# Fitting a helical minibinder to RecR

How does a small protein grip a greasy patch surrounded by charges? This site on recombination protein RecR, from Chloroherpeton thalassium, mixes prolines, valines and leucines with acidic and basic side chains. A binder must cover the former without stranding the latter away from water.

Target sequence: MRYTSHAVETLIDEFAKLPGIGRKTAQRLTMFILHEEKEKVESLAQALLDLKNKVSYCSLCQNVTDKEIDPCNICTSVKRDKRVVCVVEAPNDVLAFEKTNQYNGLYHVLHGVISPLDGVGPDDLKVKELIHRLSETDPETSIKEVILAINPTVEGETTVLYLSKLLKPLGVKVTRIARGIPIGTELEYIDDATLTRALEGRSEL

Starting binder: GKRLTAERVQRWMEFFEELAEEFMEDKEERIERYRRERDRSRDRRERERLEREIEELKEAGRYDRAIHAEFMRRLERKKEELEREERRRQ

Predicted structure:
């Protein structure tokens, strides 16, 4: 049975487009919002718009940043070891490492992995940007190590292989996080201690 | 970007087959280098360390081969899917 309101049905349909949200859940969310205070709903709507209008990718690491903060706060932090870069698939992986409070280097976000099912080839990733960062020749500021912290999936491991081939000739140390993380696991969902041990147990490729 | 085609997937299959071969050859060379270093060492702890490194590399190699095989199967399925779509459009 459809509701008689077009506005209600439209919002249900939009929520149902989101990954992991079926029509029953979309209906529950829509009815919650229908009964919520208008000011709170306006705040939610503005946050959605701001996400699309005020966010960009950091020119150095490709992580998400506010448009007005580029390079991002991590890349410009004086407290960080700027000679170590941890390469991750997605911005949420940066958050996972940051939550450990055990990593003090920089990041690089690829925004994906090589994935035939998704039509993502090597040229669709932020690899050229990484190579450009590694071309710095100043001994005091040049990147000395690249840590490949990519999810242990078939596509992730293939991406590690590809990156290893491209990066090793550049004269940087290339390592990967330890393989104690089960295949198919996403780094953002494992506990802090497991992620820390994987980082500490990383091996040279 | 560009539309993915069966021909592009075939080129990816060729590229990743060659890449995997090079990677496995490099790993075999590392194993052999560690074996020589182990055989020359008179320090028991160093020999035991190198033996663990060798075994870790061998297990990593078996894992990498399994990953490569599954990735190639996914590429083949994708190629077949694209070939069916291209035939439907004609």

Every structure and every effect on binding described here comes from computational prediction, not laboratory measurement.

## Round 1

Problem: The binder's Phe71, in helix 3, rests against the target's Ile114, Pro116, Val154 and Thr158. Would changing phenylalanine 71 to serine hurt binding?

Solution: Yes, it is predicted to hurt badly. Serine keeps only the Val154 contact, and the binder shifts. It is probably too small to span this nonpolar patch.

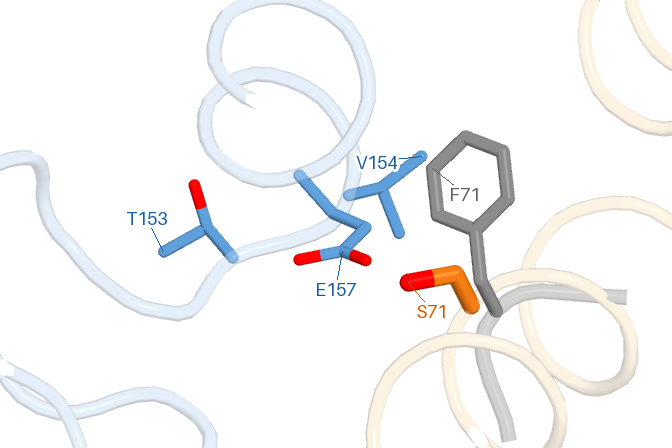
Phenylalanine 71 (gray) to serine (orange) near target Thr153, Val154 and Glu157 (blue), with the old binder laid onto the new pose. These views use one predicted model apiece and draw its polar contacts as dashes; the text counts only contacts that most of the models share.

## Round 2

Problem: Ile67, in binder helix 3, lies against target Val154 and Glu157. What would you anticipate from isoleucine 67 to arginine?

Solution: A steep predicted decline. No reliable binding arrangement emerges, so we can only suspect that a long, charged side chain fits poorly here.

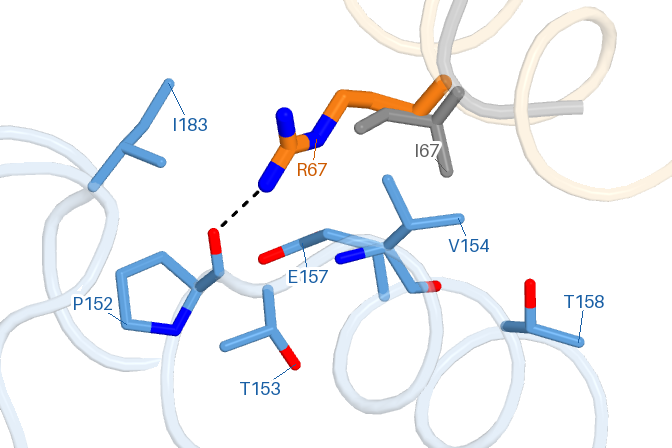
Isoleucine 67 to arginine, with target residues including Val154, Glu157 and Thr158.

## Round 3

Problem: In binder helix 1, Phe23 touches target Leu161, while Glu14 has no steady partner, like Glu51 in helix 2. Do glutamate 14 to aspartate, phenylalanine 23 to histidine and glutamate 51 to glutamine together leave binding intact?

Solution: Yes, predicted binding is essentially untouched, and the starting design stays. His23 still meets Leu161, and binder Asp26 gains a salt bridge to target Lys165. The changes could each be neutral or could offset one another.

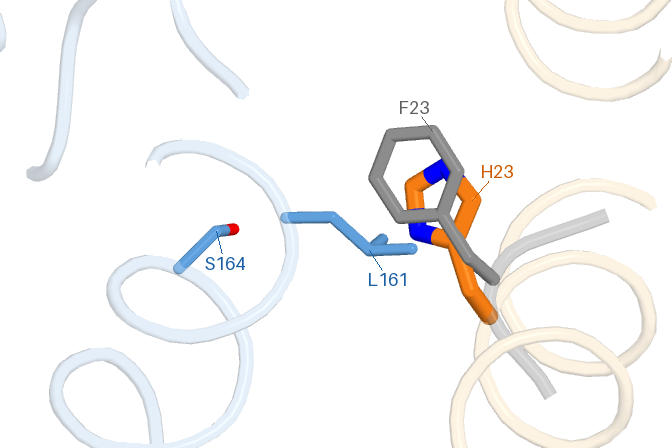
Phenylalanine 23 to histidine beside target Leu161 and Ser164.

## Round 4

Problem: The binder's Arg30, in helix 1, hydrogen-bonds to the backbone of target Glu204. Its loop residue Tyr63 hydrogen-bonds to target Glu157 and also touches Arg179 and Ile183. Its Lys78, in helix 3, meets target Leu117. How does combining arginine 30 to glycine, tyrosine 63 to asparagine and lysine 78 to tryptophan compare with the best design so far?

Solution: It falls far short in predicted affinity, and the binder cannot be placed with confidence. Lost hydrogen bonds may contribute, but we cannot blame any one change.

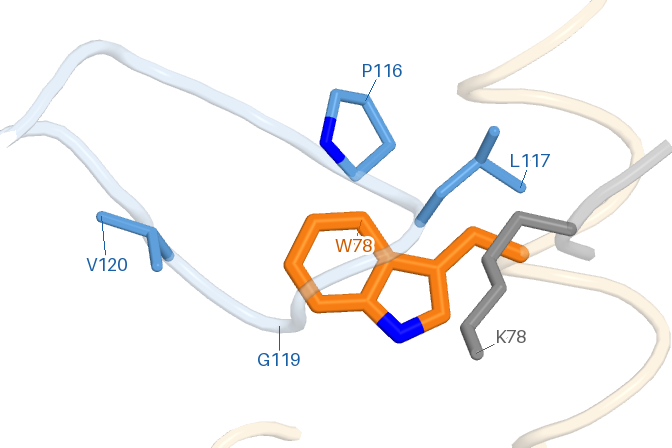
Lysine 78 to tryptophan near target Pro116, Leu117, Gly119 and Val120.

## Round 5

Problem: Return to the binder's Phe23, against target Leu161. Does phenylalanine 23 to methionine make a weaker binder?

Solution: Yes, it is modelled as weaker. Methionine reaches both Leu161 and Lys165 on the target, while binder Tyr63 loses its hydrogen bond to target Glu157. Perhaps a flat ring suits position 23 better than a flexible chain.

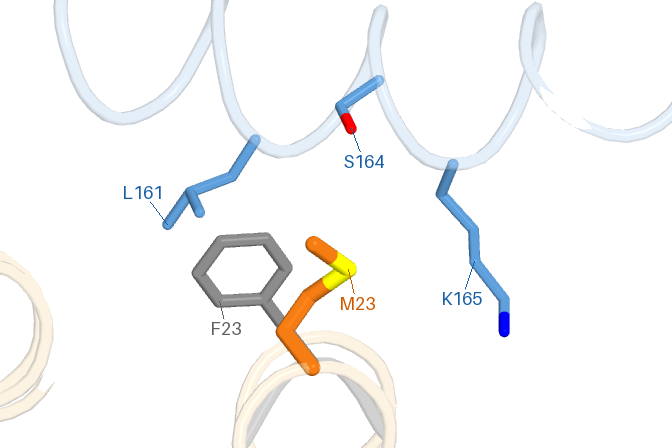
Phenylalanine 23 to methionine beside target Leu161, Ser164 and Lys165.

## Round 6

Problem: At that same contact with target Leu161, would phenylalanine 23 to histidine, alone, hurt binding?

Solution: No, it is predicted to help, and this becomes the best design so far. The contacts are unchanged and do not explain the gain, though a smaller, more polar ring may suit the patch's edge. The two companion changes in round 3 apparently masked the benefit.

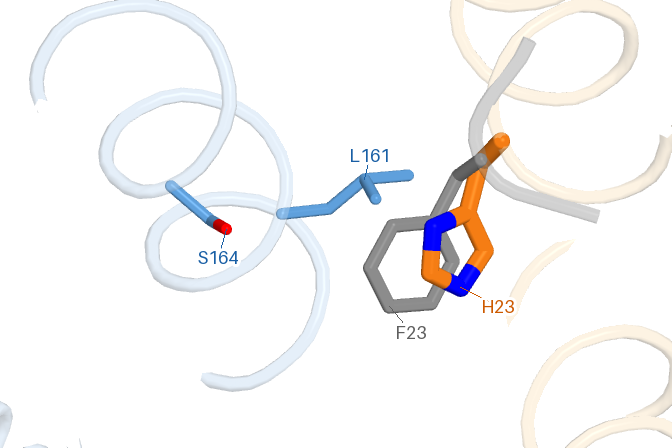
Phenylalanine 23 to histidine, with target Leu161 and Ser164.

## Round 7

Problem: Binder His23 touches target Leu161, and Ala60, in binder helix 2, grazes target Arg179. Binder Tyr63 leans on that arginine and hydrogen-bonds to target Glu157. What would you expect from histidine 23 to phenylalanine, alanine 60 to serine and tyrosine 63 to phenylalanine?

Solution: A decline in computed binding. Phe23 touches target Leu161 and Lys165, Ser60 has no stable partner, and Phe63 meets Glu157 without a hydrogen bond. Undoing round 6 and removing the tyrosine hydroxyl may both cost something.

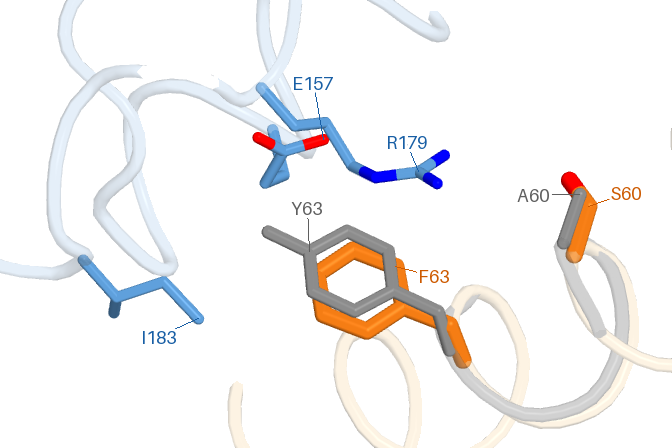
Tyrosine 63 to phenylalanine and alanine 60 to serine, with target Glu157, Arg179 and Ile183.

## Round 8

Problem: Binder Phe71 now covers target Pro116, Val154 and Thr158. Does phenylalanine 71 to tyrosine leave binding intact?

Solution: No, it impairs predicted binding. Tyrosine keeps those partners and adds target Glu155, but binder Leu19 loses target Leu161. The hydroxyl may be awkward to accommodate in this largely nonpolar spot.

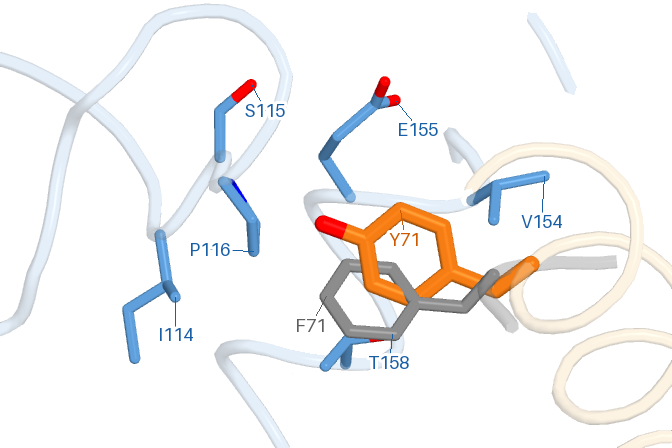
Phenylalanine 71 to tyrosine among target residues including Pro116, Val154, Glu155 and Thr158.

## Round 9

Problem: Binder Ala60 only brushes target Arg179. How does alanine 60 to threonine compare with the best design so far?

Solution: It comes out ahead in predicted affinity and is carried forward. Threonine makes no lasting contact itself, but the binder shifts. Its Tyr63 trades the hydrogen bond to target Glu157 for packing against Thr158 and Leu161, and its Leu4 reaches target Gly119. The benefit seems indirect.

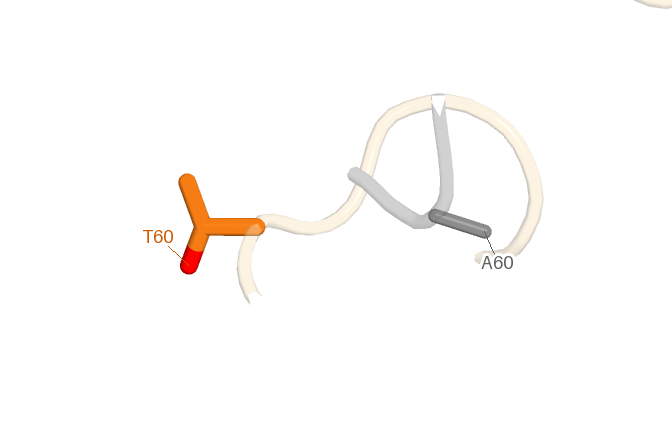
Alanine 60 to threonine, with the old binder laid onto the new pose.

## Round 10

Problem: In binder helix 1, Arg8 skims target Asp123 and Asp124, and Trp12 covers target Val120, Gly121 and Pro122. Binder Tyr63 lies on target Glu157, Thr158 and Leu161. Do arginine 8 to lysine, tryptophan 12 to serine and tyrosine 63 to asparagine weaken binding?

Solution: Yes, predicted binding is much weaker. In a shifted pose, Lys8 has no steady partner, Ser12 touches target Pro116, and Asn63 hardly reaches target Arg179. Losing two large rings is a plausible cause, though their effects are not separated.

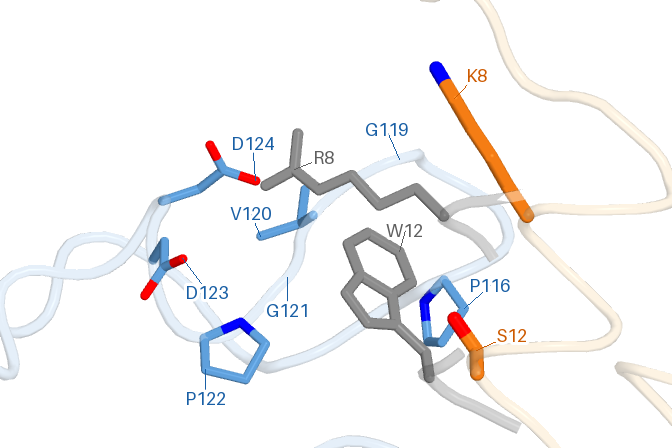
Tryptophan 12 to serine and arginine 8 to lysine, with target residues including Val120, Pro122 and Asp123.

## Round 11

Problem: With binder Tyr63 still against target Glu157, Thr158 and Leu161, would tyrosine 63 to glutamate hurt binding?

Solution: Yes, it is expected to hurt. Glutamate forms a salt bridge with target Arg179, and the binder moves. The new charge pair probably cannot repay the lost ring packing.

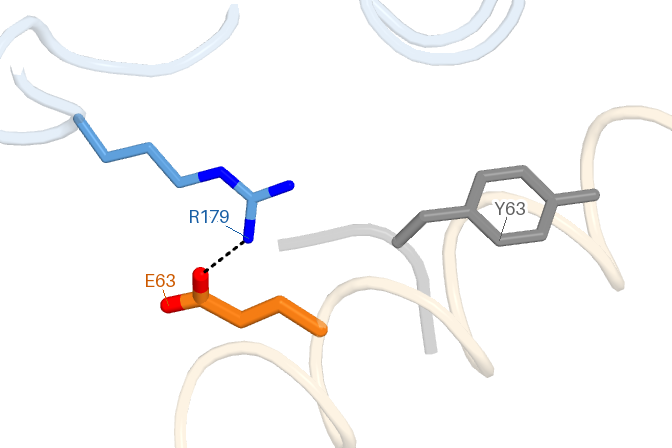
Tyrosine 63 to glutamate near target Arg179, with the old binder laid onto the new pose.

## Round 12

Problem: The binder's Glu7, in helix 1, has no steady contact. Its Glu56, in helix 2, hydrogen-bonds to target Ser203. Its Arg74, in helix 3, touches target Pro116 and Val154 and pairs with Glu155. What would you anticipate from glutamate 7 to alanine, glutamate 56 to aspartate and arginine 74 to lysine?

Solution: A predicted improvement, and all three are kept. Asp56 forms a salt bridge with target Arg179. Lys74 retains the Glu155 bridge while touching target Pro116 and Leu117. Binder Arg8 also pairs with target Asp123, and binder Thr60 gains a backbone hydrogen bond with target Arg176. Better charge pairing may explain the gain, but the credit belongs to the group.

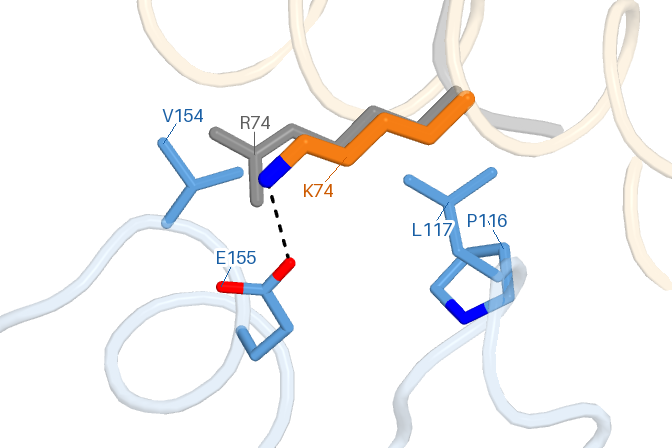
Arginine 74 to lysine beside target Pro116, Leu117, Val154 and Glu155.

## Round 13

Problem: In this updated binder, Tyr63 again meets target Glu157, Thr158 and Leu161. Does tyrosine 63 to glutamate leave binding intact here?

Solution: No, modelled binding suffers severely. Glu63 again pairs with target Arg179, but the pose moves, separating binder Arg8 from target Asp123. Beyond losing the ring, Glu63 may compete with binder Asp56 for the same arginine.

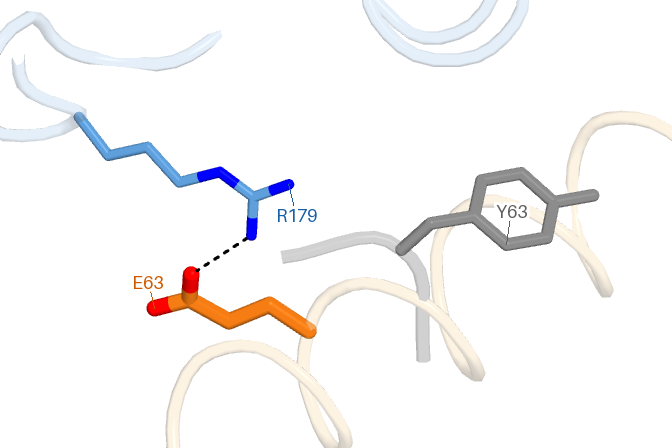
Tyrosine 63 to glutamate beside target Arg179, with the old binder overlaid on the new pose.

## Round 14

Problem: Binder Phe71 sits against target Ile114, Pro116, Val154 and Thr158. How does phenylalanine 71 to arginine compare with the best design so far?

Solution: Its predicted affinity falls far short. The binder shifts, and arginine keeps only Thr158, to which it hydrogen-bonds. That bond is likely poor compensation for putting charge on a greasy surface.

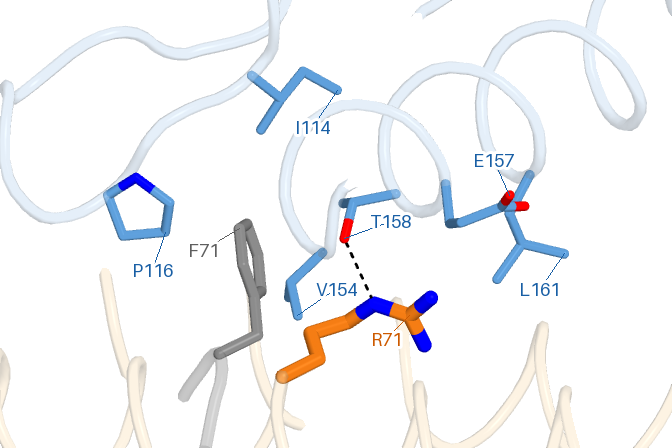
Phenylalanine 71 to arginine among target residues including Ile114, Pro116, Val154 and Thr158.

## Round 15

Problem: The binder's loop residue Arg62 touches target Glu157, Ala178 and Ile183 and hydrogen-bonds to the backbones of Ala178 and Ile181. Binder Phe71 covers the patch just described, and binder Lys74 meets target Pro116, Leu117 and Glu155. Do arginine 62 to tryptophan, phenylalanine 71 to tyrosine and lysine 74 to tryptophan make a weaker binder?

Solution: Yes, far weaker by prediction. In the altered pose, Trp62 merely grazes target Val154, Tyr71 keeps only Pro116, and Trp74 retains its packing without the salt bridge. Added bulk and lost polar bonds could both contribute.

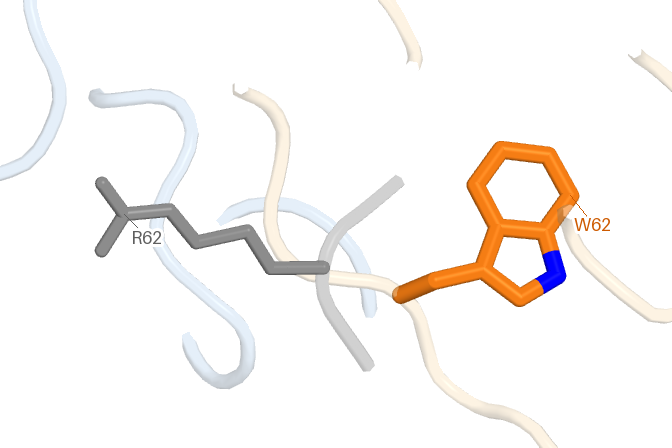
Arginine 62 to tryptophan, with the old binder laid onto the new pose.

## Round 16

Problem: Binder Tyr63 contacts target Glu157, Thr158 and Leu161 without a hydrogen bond. Would tyrosine 63 to phenylalanine hurt binding?

Solution: Yes, it is predicted to hurt. The ring keeps Glu157 but leaves Thr158 and Leu161 for target Arg179, which loses its bridge to binder Asp56. The hydroxyl may help position the ring.

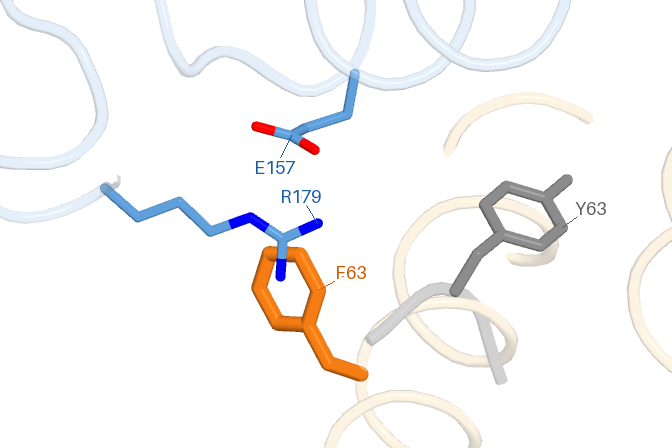
Tyrosine 63 to phenylalanine beside target Glu157 and Arg179.

## What this target wants

The best design overall comes from round 12, and its predicted binding is far better than at the start. It carries glutamate 7 to alanine, phenylalanine 23 to histidine, glutamate 56 to aspartate, alanine 60 to threonine and arginine 74 to lysine.

Final binder: GKRLTAARVQRWMEFFEELAEEHMEDKEERIERYRRERDRSRDRRERERLEREIEDLKETGRYDRAIHAEFMRKLERKKEELEREERRRQ

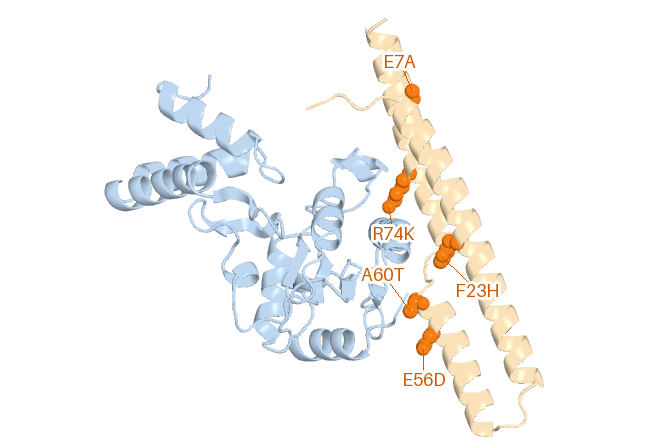
The final complex, with the target pale blue, the binder pale orange and side chains that differ from the start as orange spheres.

The predictions favor a nonpolar center, with binder Phe71 on target Ile114, Pro116, Val154 and Thr158, and binder Ile67 alongside. The binder's Trp12, Phe15, Phe16 and Leu19 extend that surface, though none is tested alone. Tyrosine is preferred at position 63, histidine at 23 and threonine at 60.

Around the center, the favored design pairs charges: binder Arg8, Glu22, Asp56 and Lys74 meet target Asp123, Lys165, Arg179 and Glu155, respectively, while binder Arg62 holds the target's backbone.

The predictions argue against small, hydroxyl-bearing or charged replacements at binder position 71, arginine at 67, methionine at 23, and giving up Tyr63, even for a new salt bridge.